Engineer: The surface this binder covers spans a loop and strand near the target's N-terminus, a short helix and the final strand. The target is the TGS domain of threonine–tRNA ligase from Delftia acidovorans.

Target sequence: MIHITLPDGSQREYPGPVTVAEVAASIGTGLAKAALAGKVGTGDDAKVVDTSFVINKDMPLSIVT

Starting 90-residue minibinder: MSEAEAERIFEKMVRFMAEQGLPDDATGFYLLLQRLRSGGGDASPEDRREFERIVALDDPSDADLRRLVAIQRRANARRRARIAAARRAS

Modelled complex:
Amino acid sequence: MIHITLPDGSQREYPGPVTVAEVAASIGTGLAKAALAGKVGTGDDAKVVDTSFVINKDMPLSIVT
Amino acid sequence: MSEAEAERIFEKMVRFMAEQGLPDDATGFYLLLQRLRSGGGDASPEDRREFERIVALDDPSDADLRRLVAIQRRANARRRARIAAARRAS
């Protein structure tokens, strides 16, 4: 299971690797429609990746709009 | 609030954050909208009332949208604190 932590502190669980786009869609179509990128990681290690980026381990994610 | 109201205010907030150069916290805002529509969320009673008042406005002002940003920030902080407290109790 992959645990993705969202900005409000909640977690979503996925059975395997998942793209930023797929996470946005799983949250809601309004967010998926607005999504341009994802910010992955924490603090100074955070980086912006495109929506096709595959998340393959536990990490925080914020959908960039 | 209705689904249409939530969708409309989400779109306005996304534009507002971009226009004002605010941090893009659209994910947290969208999640708060979902929780408030379900009767939940971690907003205080006062913040919930103000949130609902602003969402019902036909043309909310920049000041109204800044209030929503502040409410979202407080609600997220309350949620994070609640999650942390639950982990300590387990």
């Amino acid at each position: 299971m992959i645990h993705i932590t969202l900005p409000d502190g909640s977690q979503r669980e996925y059975p395997g690797p998942v793209t930023v786009a797929e996470v946005a869609a799983s949250i809601g179509t309004g967010l998926a429609k607005a999504a341009l990128a994802g910010k992955v990681g924490t603090g100074d290690d955070a980086k912006v990746v495109d929506t096709s980026f595959v998340i393959n381990k536990d990490m925080p994610l914020s959908i960039v709009t | 609030m209705s689904e249409a109201e939530a969708e409309r205010i989400f779109e306005k907030m996304v534009r507002f954050m971009a226009e004002q150069g605010l941090p893009d916290d659209a994910t947290g805002f969208y999640l708060l909208l979902q929780r408030l529509r379900s009767g939940g969320g971690d907003a205080s009673p006062e913040d919930r009332r103000e949130f609902e008042r602003i969402v019902a406005l036909d043309d909310p002002s920049d000041a109204d949208l800044r209030r929503l940003v502040a409410i979202q920030r407080r609600a997220n902080a309350r949620r994070r604190a609640r999650i942390a407290a639950a982990r300590r109790a387990s």

How do they meet?

Analyst: Every structure and outcome here reflects a computational prediction, with no lab measurement behind it. The binder's second helix lies across the site, where its Thr27 hydrogen-bonds to the backbone of target Ile63 and its Tyr30 rests on the target's helix. The first helix adds hydrophobic contacts, and the fourth covers target Pro7, Asp8 and Gly9.

Engineer: In the first round, might V14E with T27W be expected to bind more poorly?

Analyst: Yes, far poorer binding is expected, so the start remains the working design. Binder Val14, in the first helix, touched target Thr65, while binder Thr27 sat against target Pro7. The variant has no reliable placement. Tryptophan may be too bulky, but the new charge could also matter.

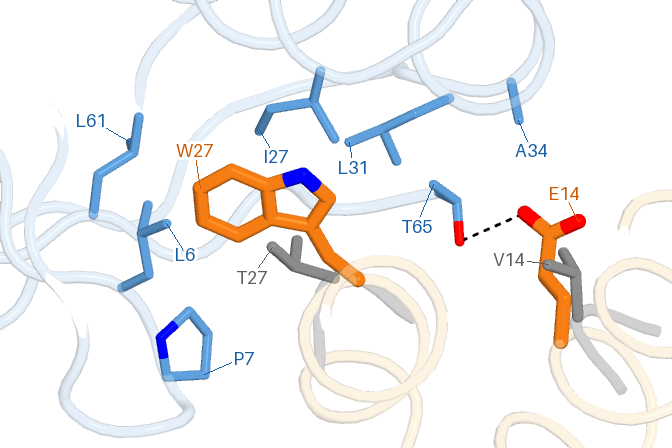
V14E and T27W near target Pro7, Leu31 and Thr65, with old side chains gray, new ones orange and target residues blue. Each close-up shows one of several predicted models, with close polar atoms joined by dashes; only those that persist from model to model count as bonds in the text.

Engineer: Quick question: do E7D and E11R make it bind better?

Analyst: Yes, predicted binding rises sharply, and both swaps are kept. Neither first-helix position touches the target steadily, before or after, so contacts don't explain the gain. Trading an acid for arginine might improve the charge balance, though neither swap is tested alone.

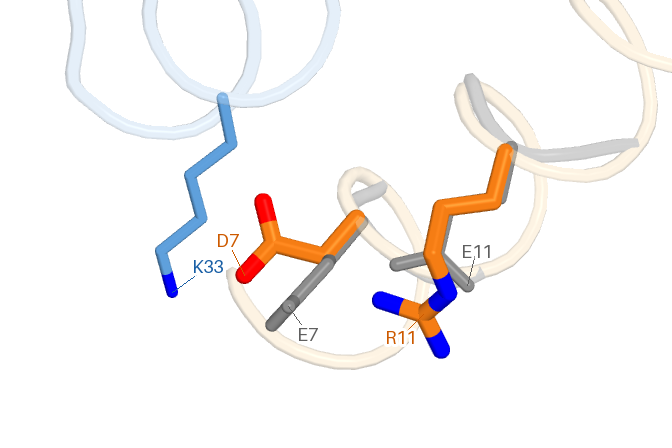
E7D and E11R, shown with target Lys33.

Engineer: Does T27Y with N76K sacrifice binding strength?

Analyst: Yes, a great deal of predicted strength goes, and the pair is dropped. Binder Thr27 held the backbone of target Ile63, and binder Asn76, in the fourth helix, leaned on target Asp8. Lysine might seem suited to that acid, but no dependable complex emerges. Crowding by the tyrosine ring is one possible cause.

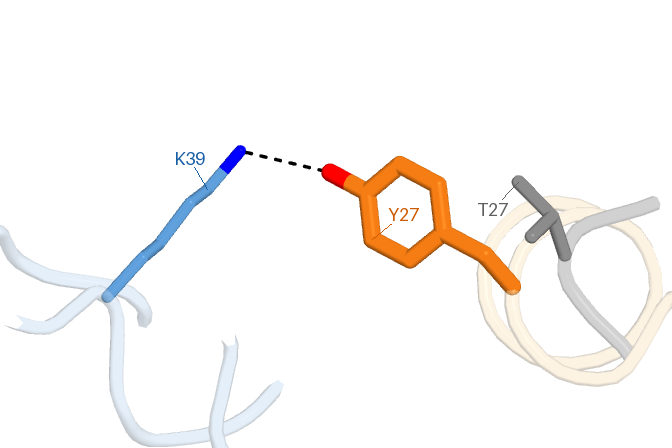
T27Y with target Lys39, the old binder overlaid on the new pose.

Engineer: Where does F10D with T27K land relative to the working design?

Analyst: Far below it in the predictions, so neither stays. Binder Phe10, in the first helix, covered target Gly30, Leu31 and Ala34. Aspartate is a poor chemical match for that nonpolar patch, and lysine is long for the threonine's place beside target Pro7. Either could hurt, and the new arrangement is too uncertain to say which.

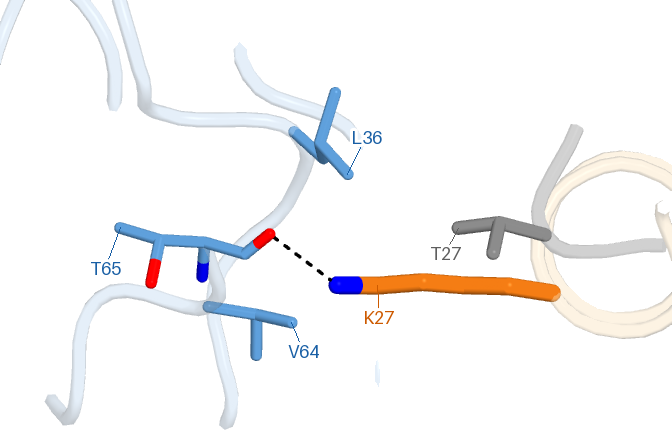
T27K with target Leu36, Val64 and Thr65, the old binder overlaid on the new pose.

Engineer: Is D25E with Q34E a gain-of-affinity change?

Analyst: Yes, modelled affinity improves, and both second-helix swaps carry forward. Binder Gln34 loses its hydrogen bond to the backbone of target Ile27, and neither new glutamate has a steady partner in this model.

Elsewhere, binder Val14 moves from target Thr65 to Ala34, and binder Asp24 gives up hydrogen bonding to Thr65. Binder Pro23 now meets target Val64 and bonds backbone to backbone with Thr65. The benefit may come from this reseating.

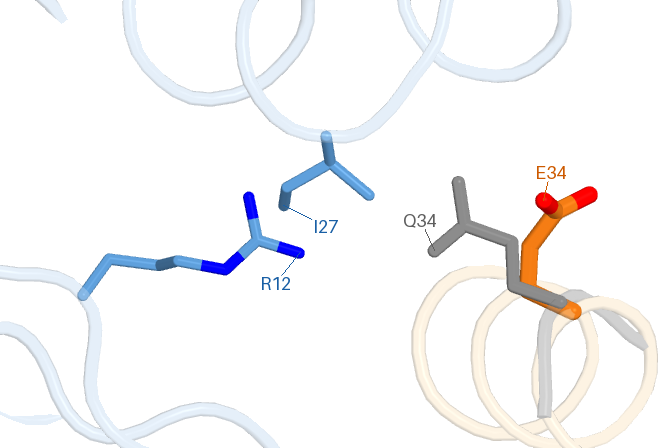
Q34E, shown with target Arg12 and Ile27.

Engineer: Do T27D, N76M, R79N and R80A together leave affinity intact?

Analyst: No, computed affinity drops steeply, and the set is discarded. Binder Asp27 keeps the bond to target Ile63 and adds one to Ser62, but the fourth helix loosens. Its Met76 only grazes the target's loop, and Asn79 replaces a salt bridge to target Asp8 with a backbone hydrogen bond. Binder Ala80 loses the arginine's bond to the backbone of target Pro7 and its packing against Asp8 and Gly9. Binder Pro23 lets go too, so no single swap can be blamed.

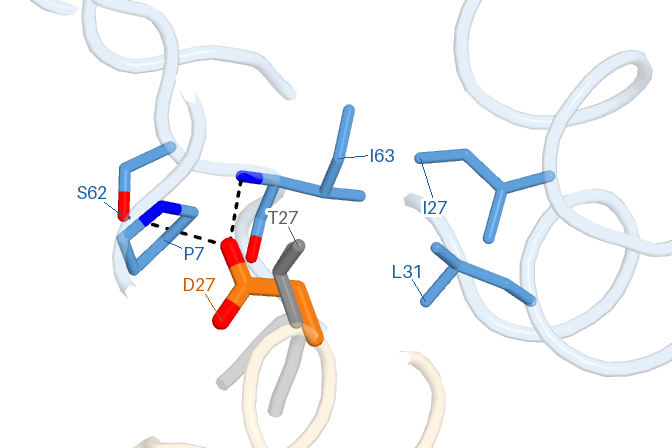
T27D among target Pro7, Leu31, Ser62 and Ile63.

Engineer: Might T27V alone be expected to bind more poorly?

Analyst: Yes, much poorer binding is expected, so threonine stays. Valine is nearly the same shape and still touches target Pro7 and Leu31, plus Ser62 and Ile63. Without a hydroxyl, though, it loses the hydrogen bond to the Ile63 backbone. Binder Asp24 also shifts from target Lys39 toward Ser62. This round isolates the position and suggests that extra packing cannot replace that bond.

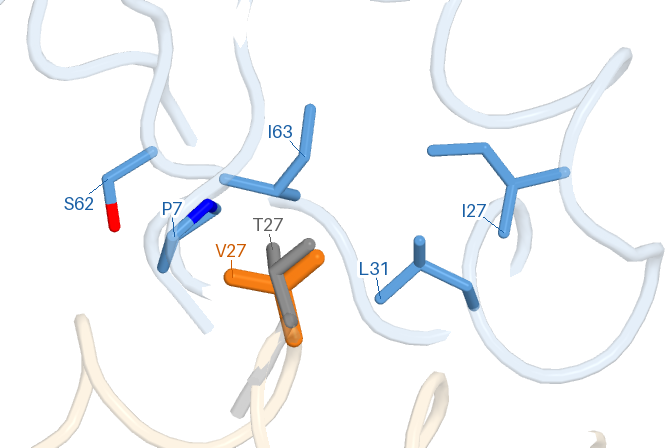
T27V among target Pro7, Leu31, Ser62 and Ile63.

Engineer: Does A26Y with R80L make it bind better?

Analyst: No, it is predicted to bind far worse, and both are set aside. Binder Ala26, in the second helix, lay against target Thr65, where a ring may not fit. Leucine lacks the polar groups that binder Arg80 offers the target's Pro7 loop. Both explanations are tentative, since the variant finds no convincing position.

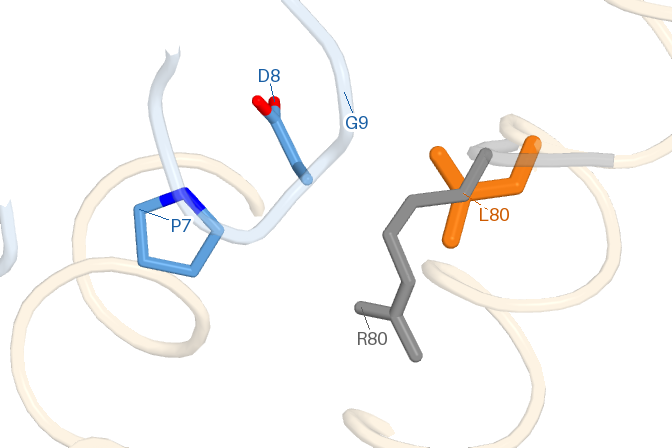
R80L beside target Pro7, Asp8 and Gly9.

Engineer: Does combining D47E, V55Y, R79N and R80P sacrifice strength?

Analyst: Yes, predicted strength falls heavily, and the working design stands. Binder Asp47 and Val55, in the third helix, had no lasting target contact, whereas the arginines gripped the loop around target Asp8. Proline may also disrupt the fourth helix, because it lacks a backbone amide hydrogen. No trustworthy new contacts are available to check this.

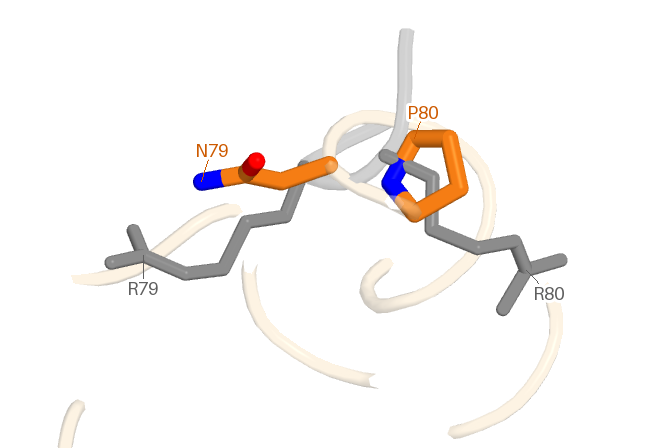
R80P and R79N, the old binder overlaid on the new pose, with no target residue near enough to draw.

Engineer: Where does the variant with R37M, A43I, E52D and R79H land?

Analyst: Slightly above the working design in the predictions, so it takes over. Binder positions 37, 43 and 52, in the second helix, a loop and the third helix, make no steady target contact. Binder His79 still rests on target Asp8 without the salt bridge, and binder Ile83 gains contact with target Ser10. That bridge seems dispensable here, though the small gain can't be assigned to one swap.

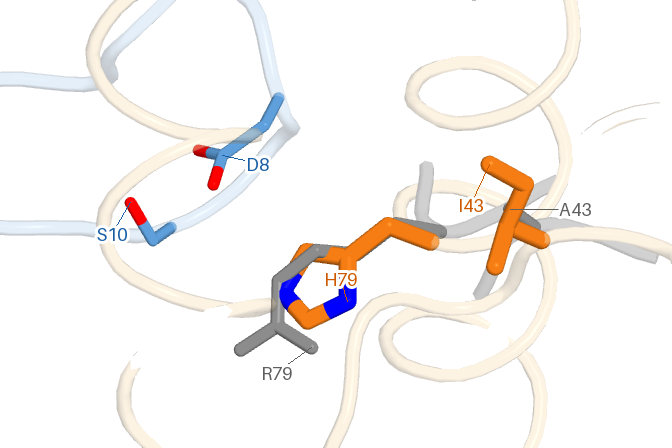
R79H and A43I, shown with target Asp8 and Ser10.

Engineer: Is V14H with H79N a gain in affinity?

Analyst: No, it greatly reduces modelled affinity and is not kept. Binder His14 retains the valine's contact with target Ala34 and reaches Thr65, while binder Pro23 loses packing and a hydrogen bond there. Binder Asn79 trades packing on target Asp8 for a bond to its backbone. The larger residue at 14 may displace the proline, or the lost packing on Asp8 may matter.

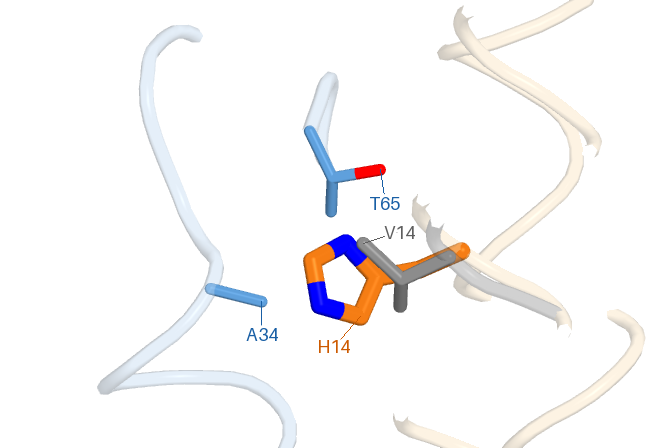
V14H beside target Ala34 and Thr65.

Engineer: Does Y30L leave affinity intact?

Analyst: No, predicted affinity drops, so tyrosine remains. Binder Tyr30 spread over target Ile27, Gly28, Gly30 and Leu31, whereas leucine reaches only Leu31. Binder Val14 and Ala26 lose their packing too. Glycines leave the backbone exposed, and a broad ring probably covers that surface better than a branched chain.

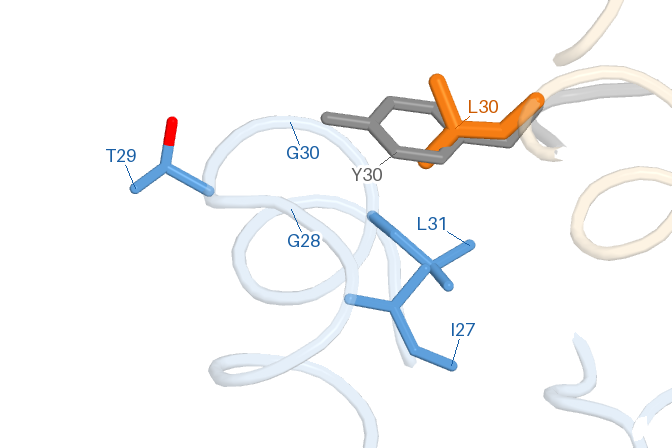
Y30L against target residues Ile27 through Leu31.

Engineer: Might D24I with T27I be expected to bind more poorly?

Analyst: Yes, far poorer binding is expected, and neither is adopted. Both isoleucines touch the target, but binder position 24 loses its salt bridge to target Lys39, and position 27 loses its bond to target Ile63. Fourth-helix packing also thins. This fits the valine round, although the lost charge pair may contribute.

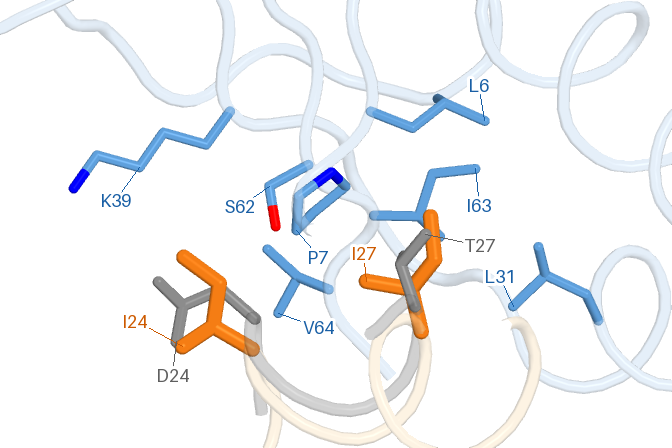
D24I and T27I near target Pro7, Lys39, Ser62 and Ile63.

Engineer: Quick question: does A26T make it bind better?

Analyst: Yes, predicted binding goes up, and the swap joins the working design. Binder Thr26 keeps the alanine's contact with target Thr65 and adds a hydrogen bond to it. As this is the only swap, a small side chain with a well-placed hydroxyl is the likely reason.

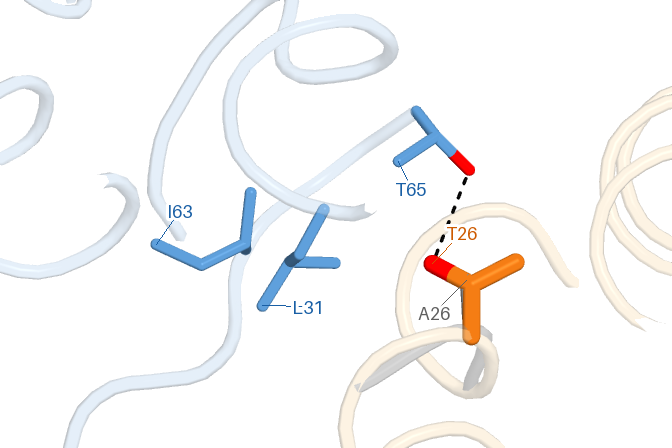
A26T near target Leu31, Ile63 and Thr65.

Engineer: Does E34I with R80L sacrifice strength?

Analyst: Yes, the computed loss is large, so both are rejected. In the working design, binder Glu34 by now forms a salt bridge with target Arg12, and binder Arg80 bonds to the backbone of target Pro7. Hydrocarbon side chains can supply neither interaction, which may be why the variant has no well-defined seat.

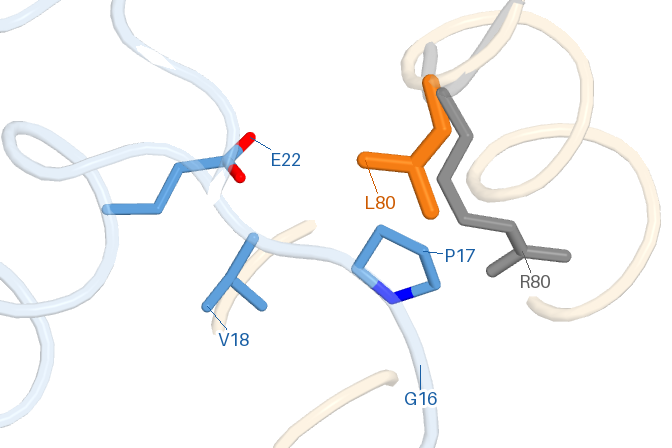
R80L with target Gly16, Pro17, Val18 and Glu22, the old binder overlaid on the new pose.

Engineer: Where does H79Y with I83F land relative to the working design?

Analyst: Far below it in predicted binding, and the pair is left out. Binder Tyr79 still meets target Asp8. Binder Ile83, in the fourth helix, nestled against target Gly9 and Ser10, but phenylalanine only brushes Asp8 and Gly9. The larger rings may fit this edge poorly, and a new bond from binder Thr26 to the backbone of target Ile63 does not compensate.

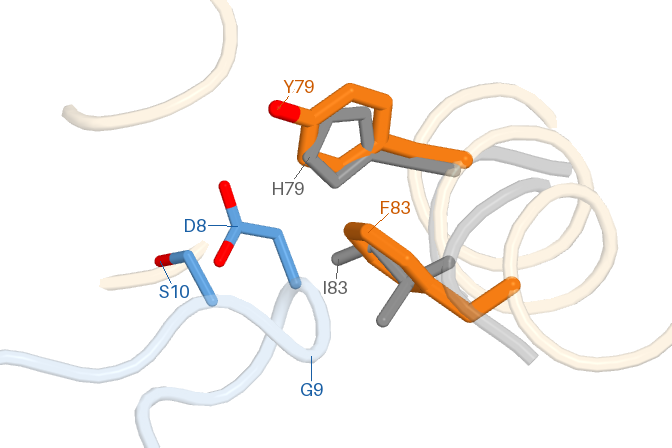
H79Y and I83F beside target Asp8, Gly9 and Ser10.

Engineer: Which design comes out best overall?

Analyst: The one carrying E7D, E11R, D25E, A26T, Q34E, R37M, A43I, E52D and R79H. It is predicted to bind far better than the start, with a confidently modelled interface.

Final sequence: MSEAEADRIFRKMVRFMAEQGLPDETTGFYLLLERLMSGGGDISPEDRREFDRIVALDDPSDADLRRLVAIQRRANARHRARIAAARRAS

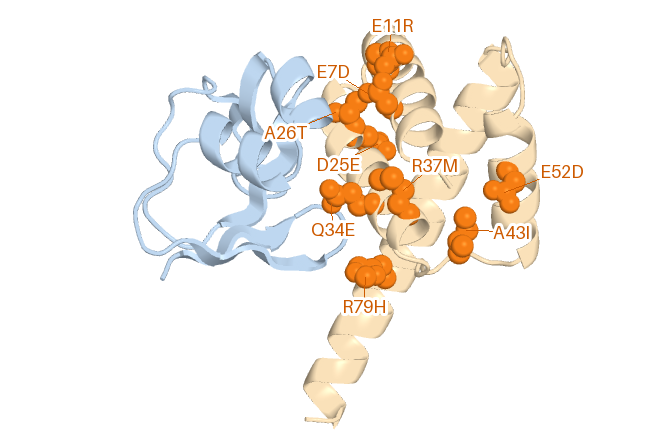
The final complex, with the target pale blue, the binder pale orange and side chains that differ from the start as orange spheres.

Engineer: What does this target want from a binder?

Analyst: The predictions favor small hydroxyl-bearing side chains along the target's final strand and tail: binder Thr27 for the backbone of target Ile63, and binder Thr26 for target Thr65. They favor a broad ring at binder position 30 over the target's helix. Single swaps support those choices.

The rest is less certain, coming from contacts and combined swaps. Nonpolar binder Phe10 and Val14 cover target Leu31 and Ala34. Binder Asp24, Glu34 and Arg35 pair with target Lys39, Arg12 and Asp8, respectively. Binder Asn76, Arg80 and Ile83, with histidine or arginine at 79, hold the target from Pro7 to Ser10.

The predictions argue against trading the binder's polar contacts for hydrophobic ones, adding bulk along that loop, or removing Arg80. Above all they favor keeping binder Thr27, since every variant that replaces it fares far worse.